How a minibinder meets a RelE/ParE family toxin

The target, a bacterial type II toxin-antitoxin system toxin of the RelE/ParE family: MNGIVRRRASARRDLVMNARYFAREAGFTVANRFLDAVETTLDQLARQPGLGTRYELESDVVGELRVFPVTRFRKHLIFYRSIDGGIELVRVLHGAREIHPLLAKEFGIDDTVPDADE
The starting design, a minibinder of 94 residues: MKLYDRIKKEINKKEFDKKIKSRLKKELGFNDDEADFGLDWFKILLLRYVRGLKGSLEGAPPEYIVEEFFKDPKQRKLLKLIIKEYRAVKKELQ

The site lies on helices of the target. One stretch, Arg12 to Arg24, mixes arginines with Val16, Met17 and Ala19; the other, Phe28 to Asp36, offers Phe28, Ala31, Asn32, Leu35 and an acid. Helix 3 of the binder does most of the work here. Its Phe37, Trp41, Ile44 and Leu47 cover greasy target surface, its Asp40 pairs with the target's Arg20 and Arg24, and its Arg48 and Arg51 pair with the target's Asp36. Helix 4 adds Tyr64, Glu67 and Glu68 near the target's Arg12 and Arg13. All structures and outcomes here are computed by a model, not measured at the bench.

What happens if a proline enters helix 4 of the binder, as Phe69Pro? The predicted effect is negative. Phe69 only grazes the target's Val16, and Pro69 has no lasting contact. The salt bridge from the binder's Glu67 to the target's Arg12 also disappears. Proline fits poorly inside a helix, so a disturbed helix 4 is a likely reason.

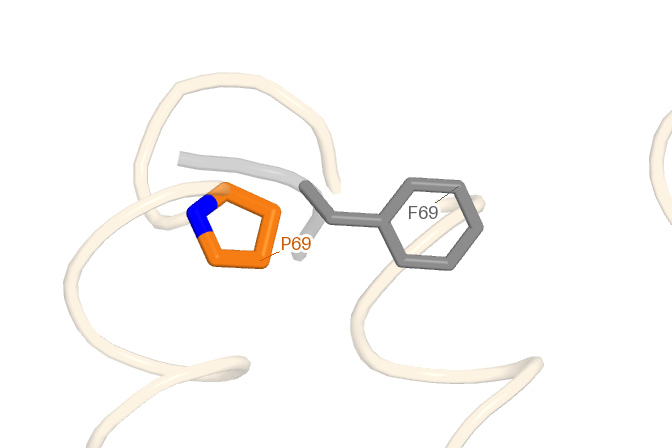
Phe69Pro, with the old binder laid onto the new pose, the old side chain gray and the new one orange; target residues are blue in these close-ups, but none is near enough to be drawn here. The close-ups each come from a single predicted structure, whose polar contacts are dashed; the discussion ignores those that don't recur across predictions.

What does Glu85Met do in helix 5? The predicted effect is neutral. Neither side chain has a lasting contact with the target. Small gains appear elsewhere, such as the binder's Phe37 meeting the target's Val16 and its Trp41 meeting Leu35, but they bring no predicted benefit.

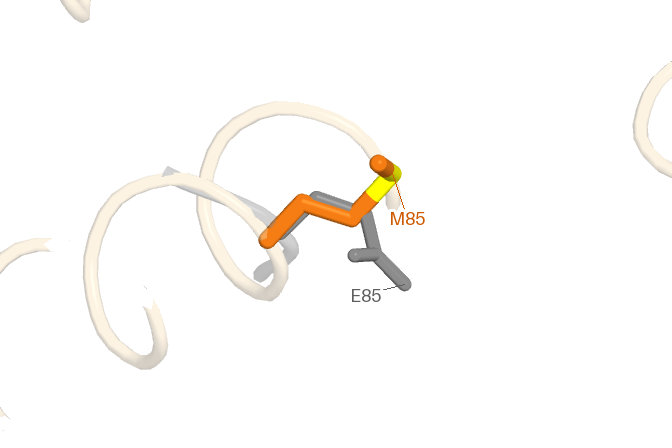
Glu85Met, with no target residue close enough to be drawn.

Now take three substitutions in helix 3 together: Lys43Gln, Ile44Leu and Arg48Thr. How does this mutant fare? It is expected to be a far weaker binder, and the model no longer places it reliably. In the best design so far, Lys43 lies against the target's Phe28, Ile44 sits among Ala19, Ala23, Phe28 and Ala31, and Arg48 pairs with Asp36. Threonine cannot replace that charge, which probably hurts, though the three shares cannot be separated.

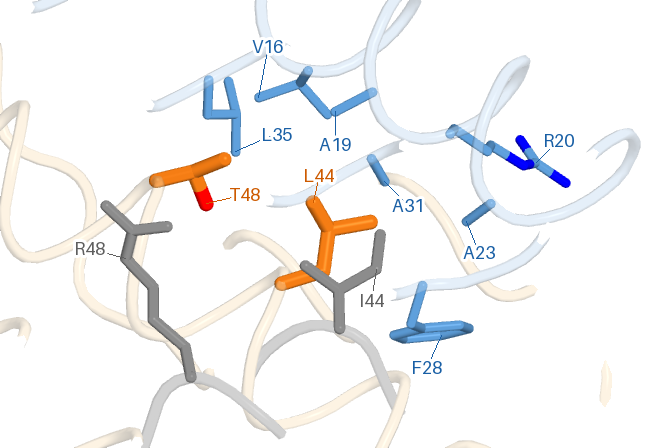
Ile44Leu and Arg48Thr, with the target's Val16, Ala19, Arg20, Ala23, Phe28, Ala31 and Leu35.

Can a longer acid help at the start of helix 3? The mutant carries Asp36Glu with Lys13Thr, and its predicted effect is neutral. Residue 13 has no steady contact either way. Binder residue 36 goes from a faint touch on the target's Arg20 to a salt bridge with Arg24, so a new charge pair does not guarantee a predicted gain.

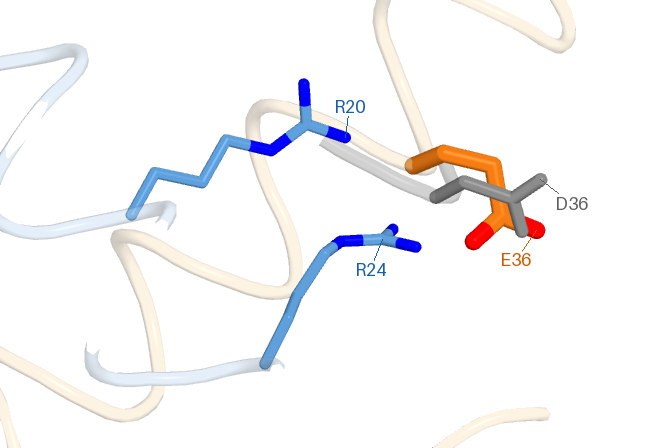
Asp36Glu, with the target's Arg20 and Arg24.

What if Glu85Met returns in company, with Asp72Asn in a loop and Ala88Val in helix 5? This mutant is expected to be a stronger binder, and it becomes the best design so far. None of the three positions has a steady contact before or after. The binder's Phe37 gains the target's Val16 and its Trp41 gains Leu35, but Glu85Met alone brought those same contacts without a benefit. The contacts leave the improvement unexplained.

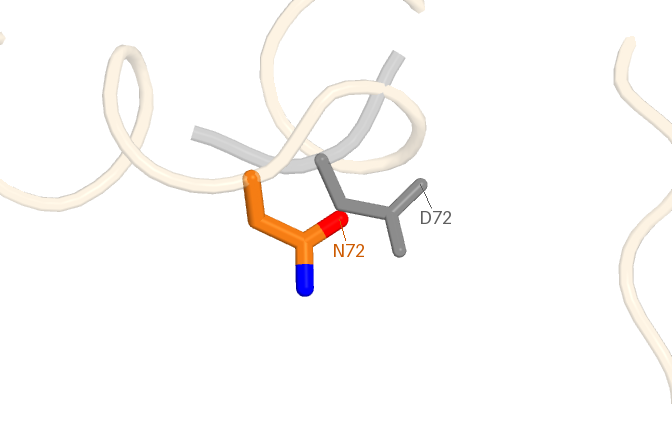
Asp72Asn, with no target residue close enough to be drawn.

How does the greasy pocket around binder residue 44 take a small polar side chain? The mutant pairs Ile44Ser with Lys8Tyr, and it is expected to be a far weaker binder, with no trustworthy placement. Ile44 had nestled against the target's Ala23, Phe28 and Ala31, while Lys8 merely brushed Thr29. Serine offers much less greasy surface, a plausible cause, but Lys8Tyr is not ruled out.

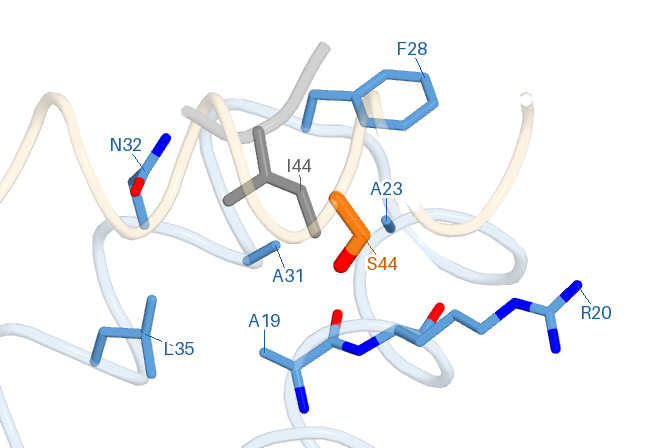
Ile44Ser, laid onto the earlier design's pose, with the target's Ala19, Arg20, Ala23, Phe28, Ala31, Asn32 and Leu35.

Does the binder need its acid at position 40? Asp40Ala is tried along with Phe69Leu, and the predicted effect is strongly negative. Asp40 had formed salt bridges with the target's Arg20 and Arg24, while Phe69 rested on Val16. Alanine has no charge to offer two arginines, which likely matters, though the leucine may share the blame.

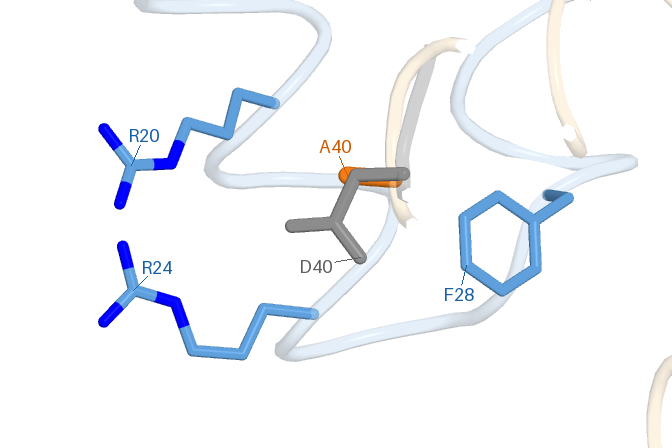
Asp40Ala, with the target's Arg20, Arg24 and Phe28.

What follows from two histidines, Asn12His in helix 1 and Leu47His in helix 3? The predicted effect is positive, and this mutant is now the best design so far. Residue 12 touches nothing steadily, and residue 47 stays against the target's Phe28 in either form. Elsewhere, the binder's Ile11 loses Phe28 and its Trp41 loses Leu35, so the contacts do not account for the gain.

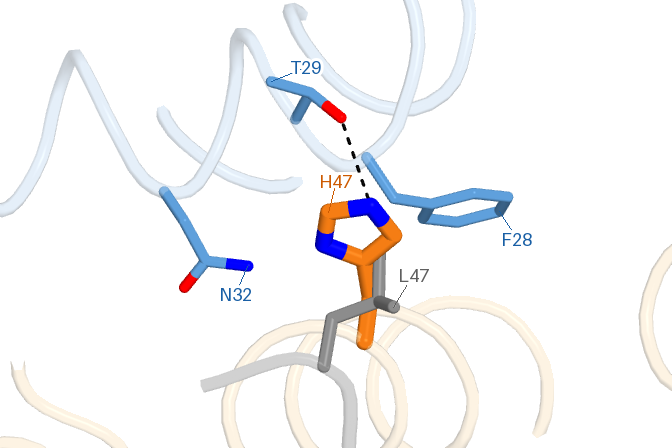
Leu47His, with the target's Phe28, Thr29 and Asn32.

Could an acid stand in for the aromatic ring at binder residue 37? The mutant has Phe37Asp and Lys71Gln, and it is expected to be a far weaker binder. Phe37 had covered the target's Val16 and Arg20; Lys71 had sat near Arg12, a like charge. Losing a greasy ring beside Val16 is the likelier harm, but the substitutions were not tested apart.

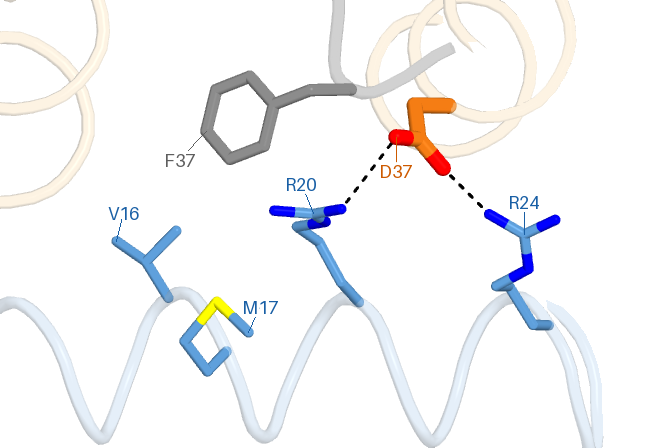
Phe37Asp, with the target's Val16, Met17, Arg20 and Arg24.

What can one methyl group do away from the target, in Gly52Ala? The predicted effect is positive, and the best design so far now carries Ala52. Residue 52, in helix 3, has no steady contact in either form, yet the whole pose shifts. The binder's Phe37 gains the target's Met17 and its Trp41 gains Arg20 and Leu35, while its Tyr64 lets go of Arg7, Arg12 and Leu15. Alanine favors helix more than glycine does, so a firmer helix 3 may be the reason.

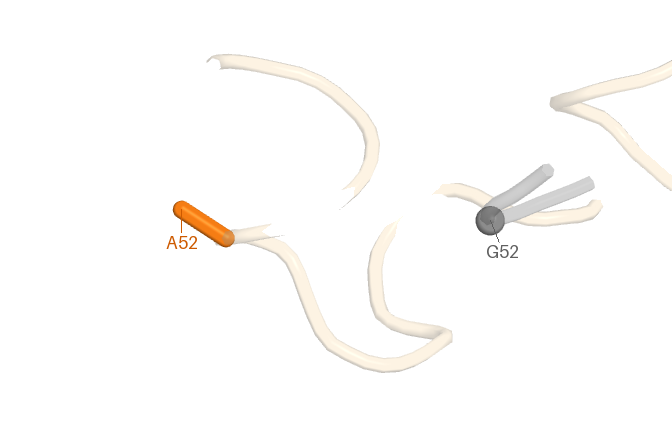
Gly52Ala, with the old binder laid onto the new pose and no target residue close enough to be drawn.

In this shifted pose, what do Lys8Ala, Lys43Arg and Met85Gly do together? The mutant is expected to be a far weaker binder. Met85 now lies against the target's Arg12, Arg13 and Val16, and Gly85 keeps only a light touch on Arg13. Arg43 holds the target's Phe28 less well than Lys43 did, and residue 8 loses a faint touch on Thr29. Glycine has no side chain to cover the surface, probably part of the cost.

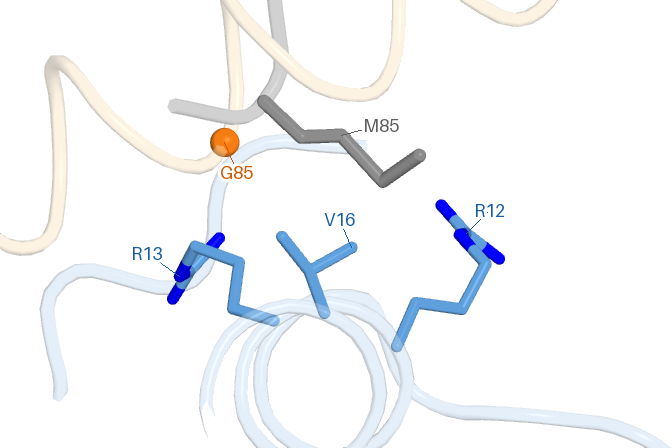
Met85Gly, with the target's Arg12, Arg13 and Val16.

How much change will the middle of the interface accept? Consider Asp40His, Trp41Tyr and Val88Ala in one mutant. The predicted effect is strongly negative, and no dependable pose remains. Asp40 had paired with the target's Arg20 and Arg24. Trp41 had covered Val16, Ala19, Arg20 and Leu35, with a side-chain hydrogen bond to the backbone of Val16, and Val88 had rested on Arg13. Tyrosine is smaller than tryptophan and histidine lacks the acid's negative charge; either could contribute.

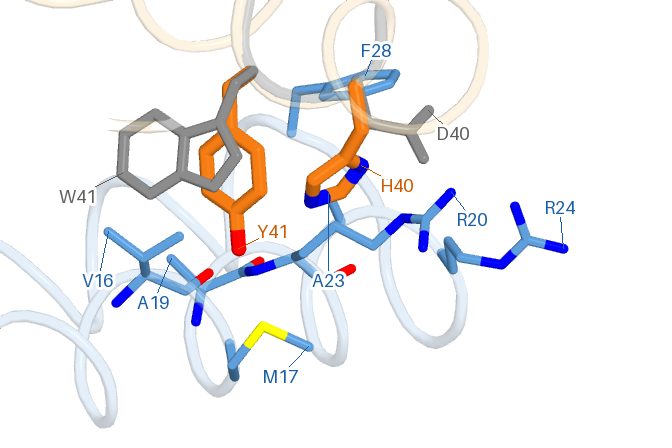
Trp41Tyr and Asp40His, laid onto the earlier design's pose, with the target's Val16, Met17, Ala19, Arg20, Ala23, Arg24 and Phe28.

What if residue 47 goes back to leucine, as His47Leu, with Ser56Lys in a loop and Leu81Glu in helix 5? This mutant is expected to be a stronger binder and becomes the best design so far. Leu47 settles against the target's Phe28, which His47 had only skimmed, and the binder's Asp40 also reaches Phe28. Residues 56 and 81 have no steady contact. Greasy leucine suits Phe28, but the other two substitutions may contribute.

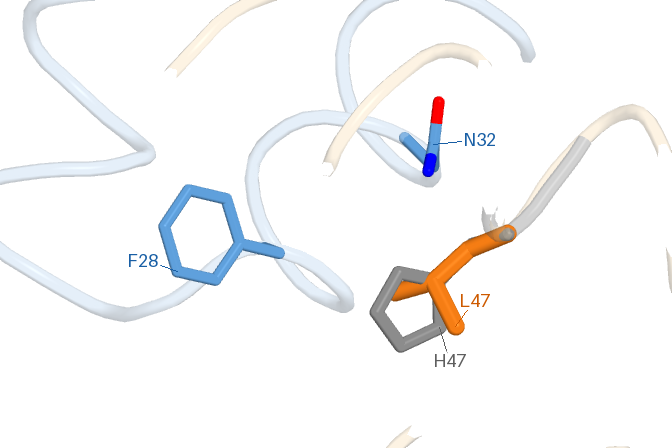
His47Leu, with the target's Phe28 and Asn32.

Does a greasy side chain at binder residue 8 help, when Lys8Leu is joined by Lys84Ala? The predicted effect is neutral. Lysine and leucine alike make only slight contact with the target's Thr29, and residue 84 has none that lasts. The binder's Asp40 now also lies against Arg20, without a predicted benefit.

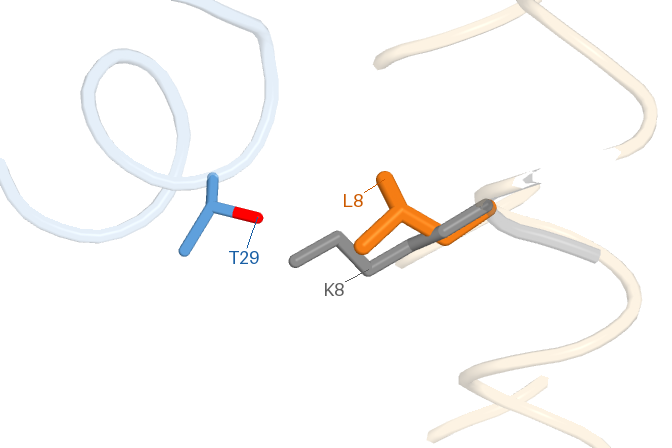
Lys8Leu, with the target's Thr29.

Does the shape of the side chain at binder residue 11 matter, as tested by Ile11Leu? The predicted effect is neutral. Both residues rest on the target's Phe28, and they are equally greasy and alike in size, which probably explains it.

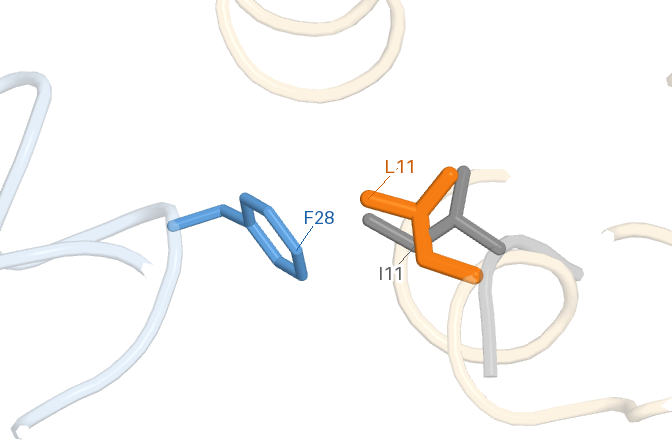
Ile11Leu, with the target's Phe28.

And what of Ile44Leu with Arg48Asn and Tyr86Leu? The mutant is expected to be a far weaker binder, and its pose cannot be trusted. Ile44 had fitted among the target's Ala19, Ala23 and Ala31, with its backbone hydrogen-bonded to Asn32. Arg48 had bonded to Asn32 and paired with Asp36, and Tyr86 had covered Met17. Asparagine has no charge for Asp36, a likely loss, but the shares remain unresolved.

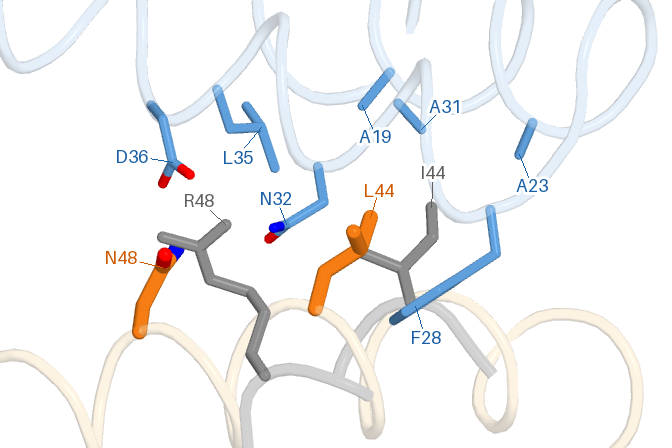
Ile44Leu and Arg48Asn, with the target's Ala19, Ala23, Phe28, Ala31, Asn32, Leu35 and Asp36.

The best design overall is the mutant that brought in His47Leu, Ser56Lys and Leu81Glu: MKLYDRIKKEIHKKEFDKKIKSRLKKELGFNDDEADFGLDWFKILLLRYVRALKGKLEGAPPEYIVEEFFKNPKQRKLLKEIIKMYRVVKKELQ

It is predicted to bind far more strongly than the starting design, from which it differs by Asn12His, Gly52Ala, Ser56Lys, Asp72Asn, Leu81Glu, Glu85Met and Ala88Val.

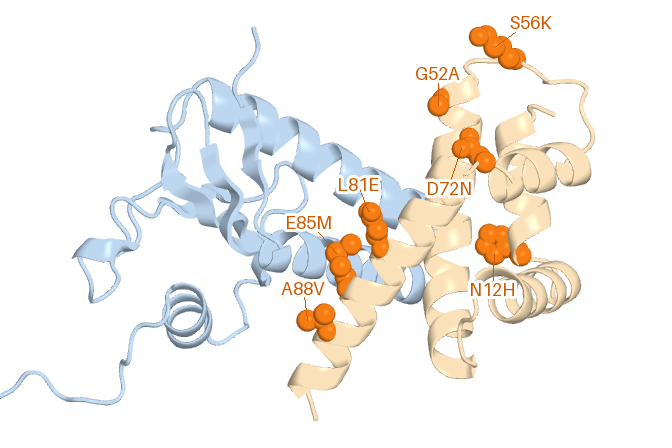
The whole final complex, with the target pale blue, the binder pale orange and the side chains that differ from the start as orange spheres.

What, then, does this target want from a binder? The predictions favor a helix 3 that keeps an aromatic ring at 37 for the target's Val16, Met17 and Arg20, an acid at 40 for Arg20 and Arg24, tryptophan at 41 for Val16 and its neighbors, isoleucine at 44 for the alanines, and arginine at 48 for Asp36. Every mutant that changes one of these is predicted to be far weaker, but always with other substitutions present, so each position's own share is uncertain. Arg51, which also pairs with Asp36, was never tested.

Around Phe28 there is more freedom. Isoleucine and leucine do equally well at 11, and both histidine and leucine appear at 47 in improved mutants. Lysine at 43 looks worth keeping, though again only grouped substitutions speak to it. In helix 5, methionine at 85 comes to cover Arg12, Arg13 and Val16 in the final pose, and glycine there is best avoided.

Away from the contacts, alanine at 52 is the one improvement credited to a single substitution, and proline at 69 is the one clear single loss. The predictions therefore favor sound helices as well as matched surfaces: greasy side chains over greasy patches, acids facing the arginines, and arginine facing Asp36.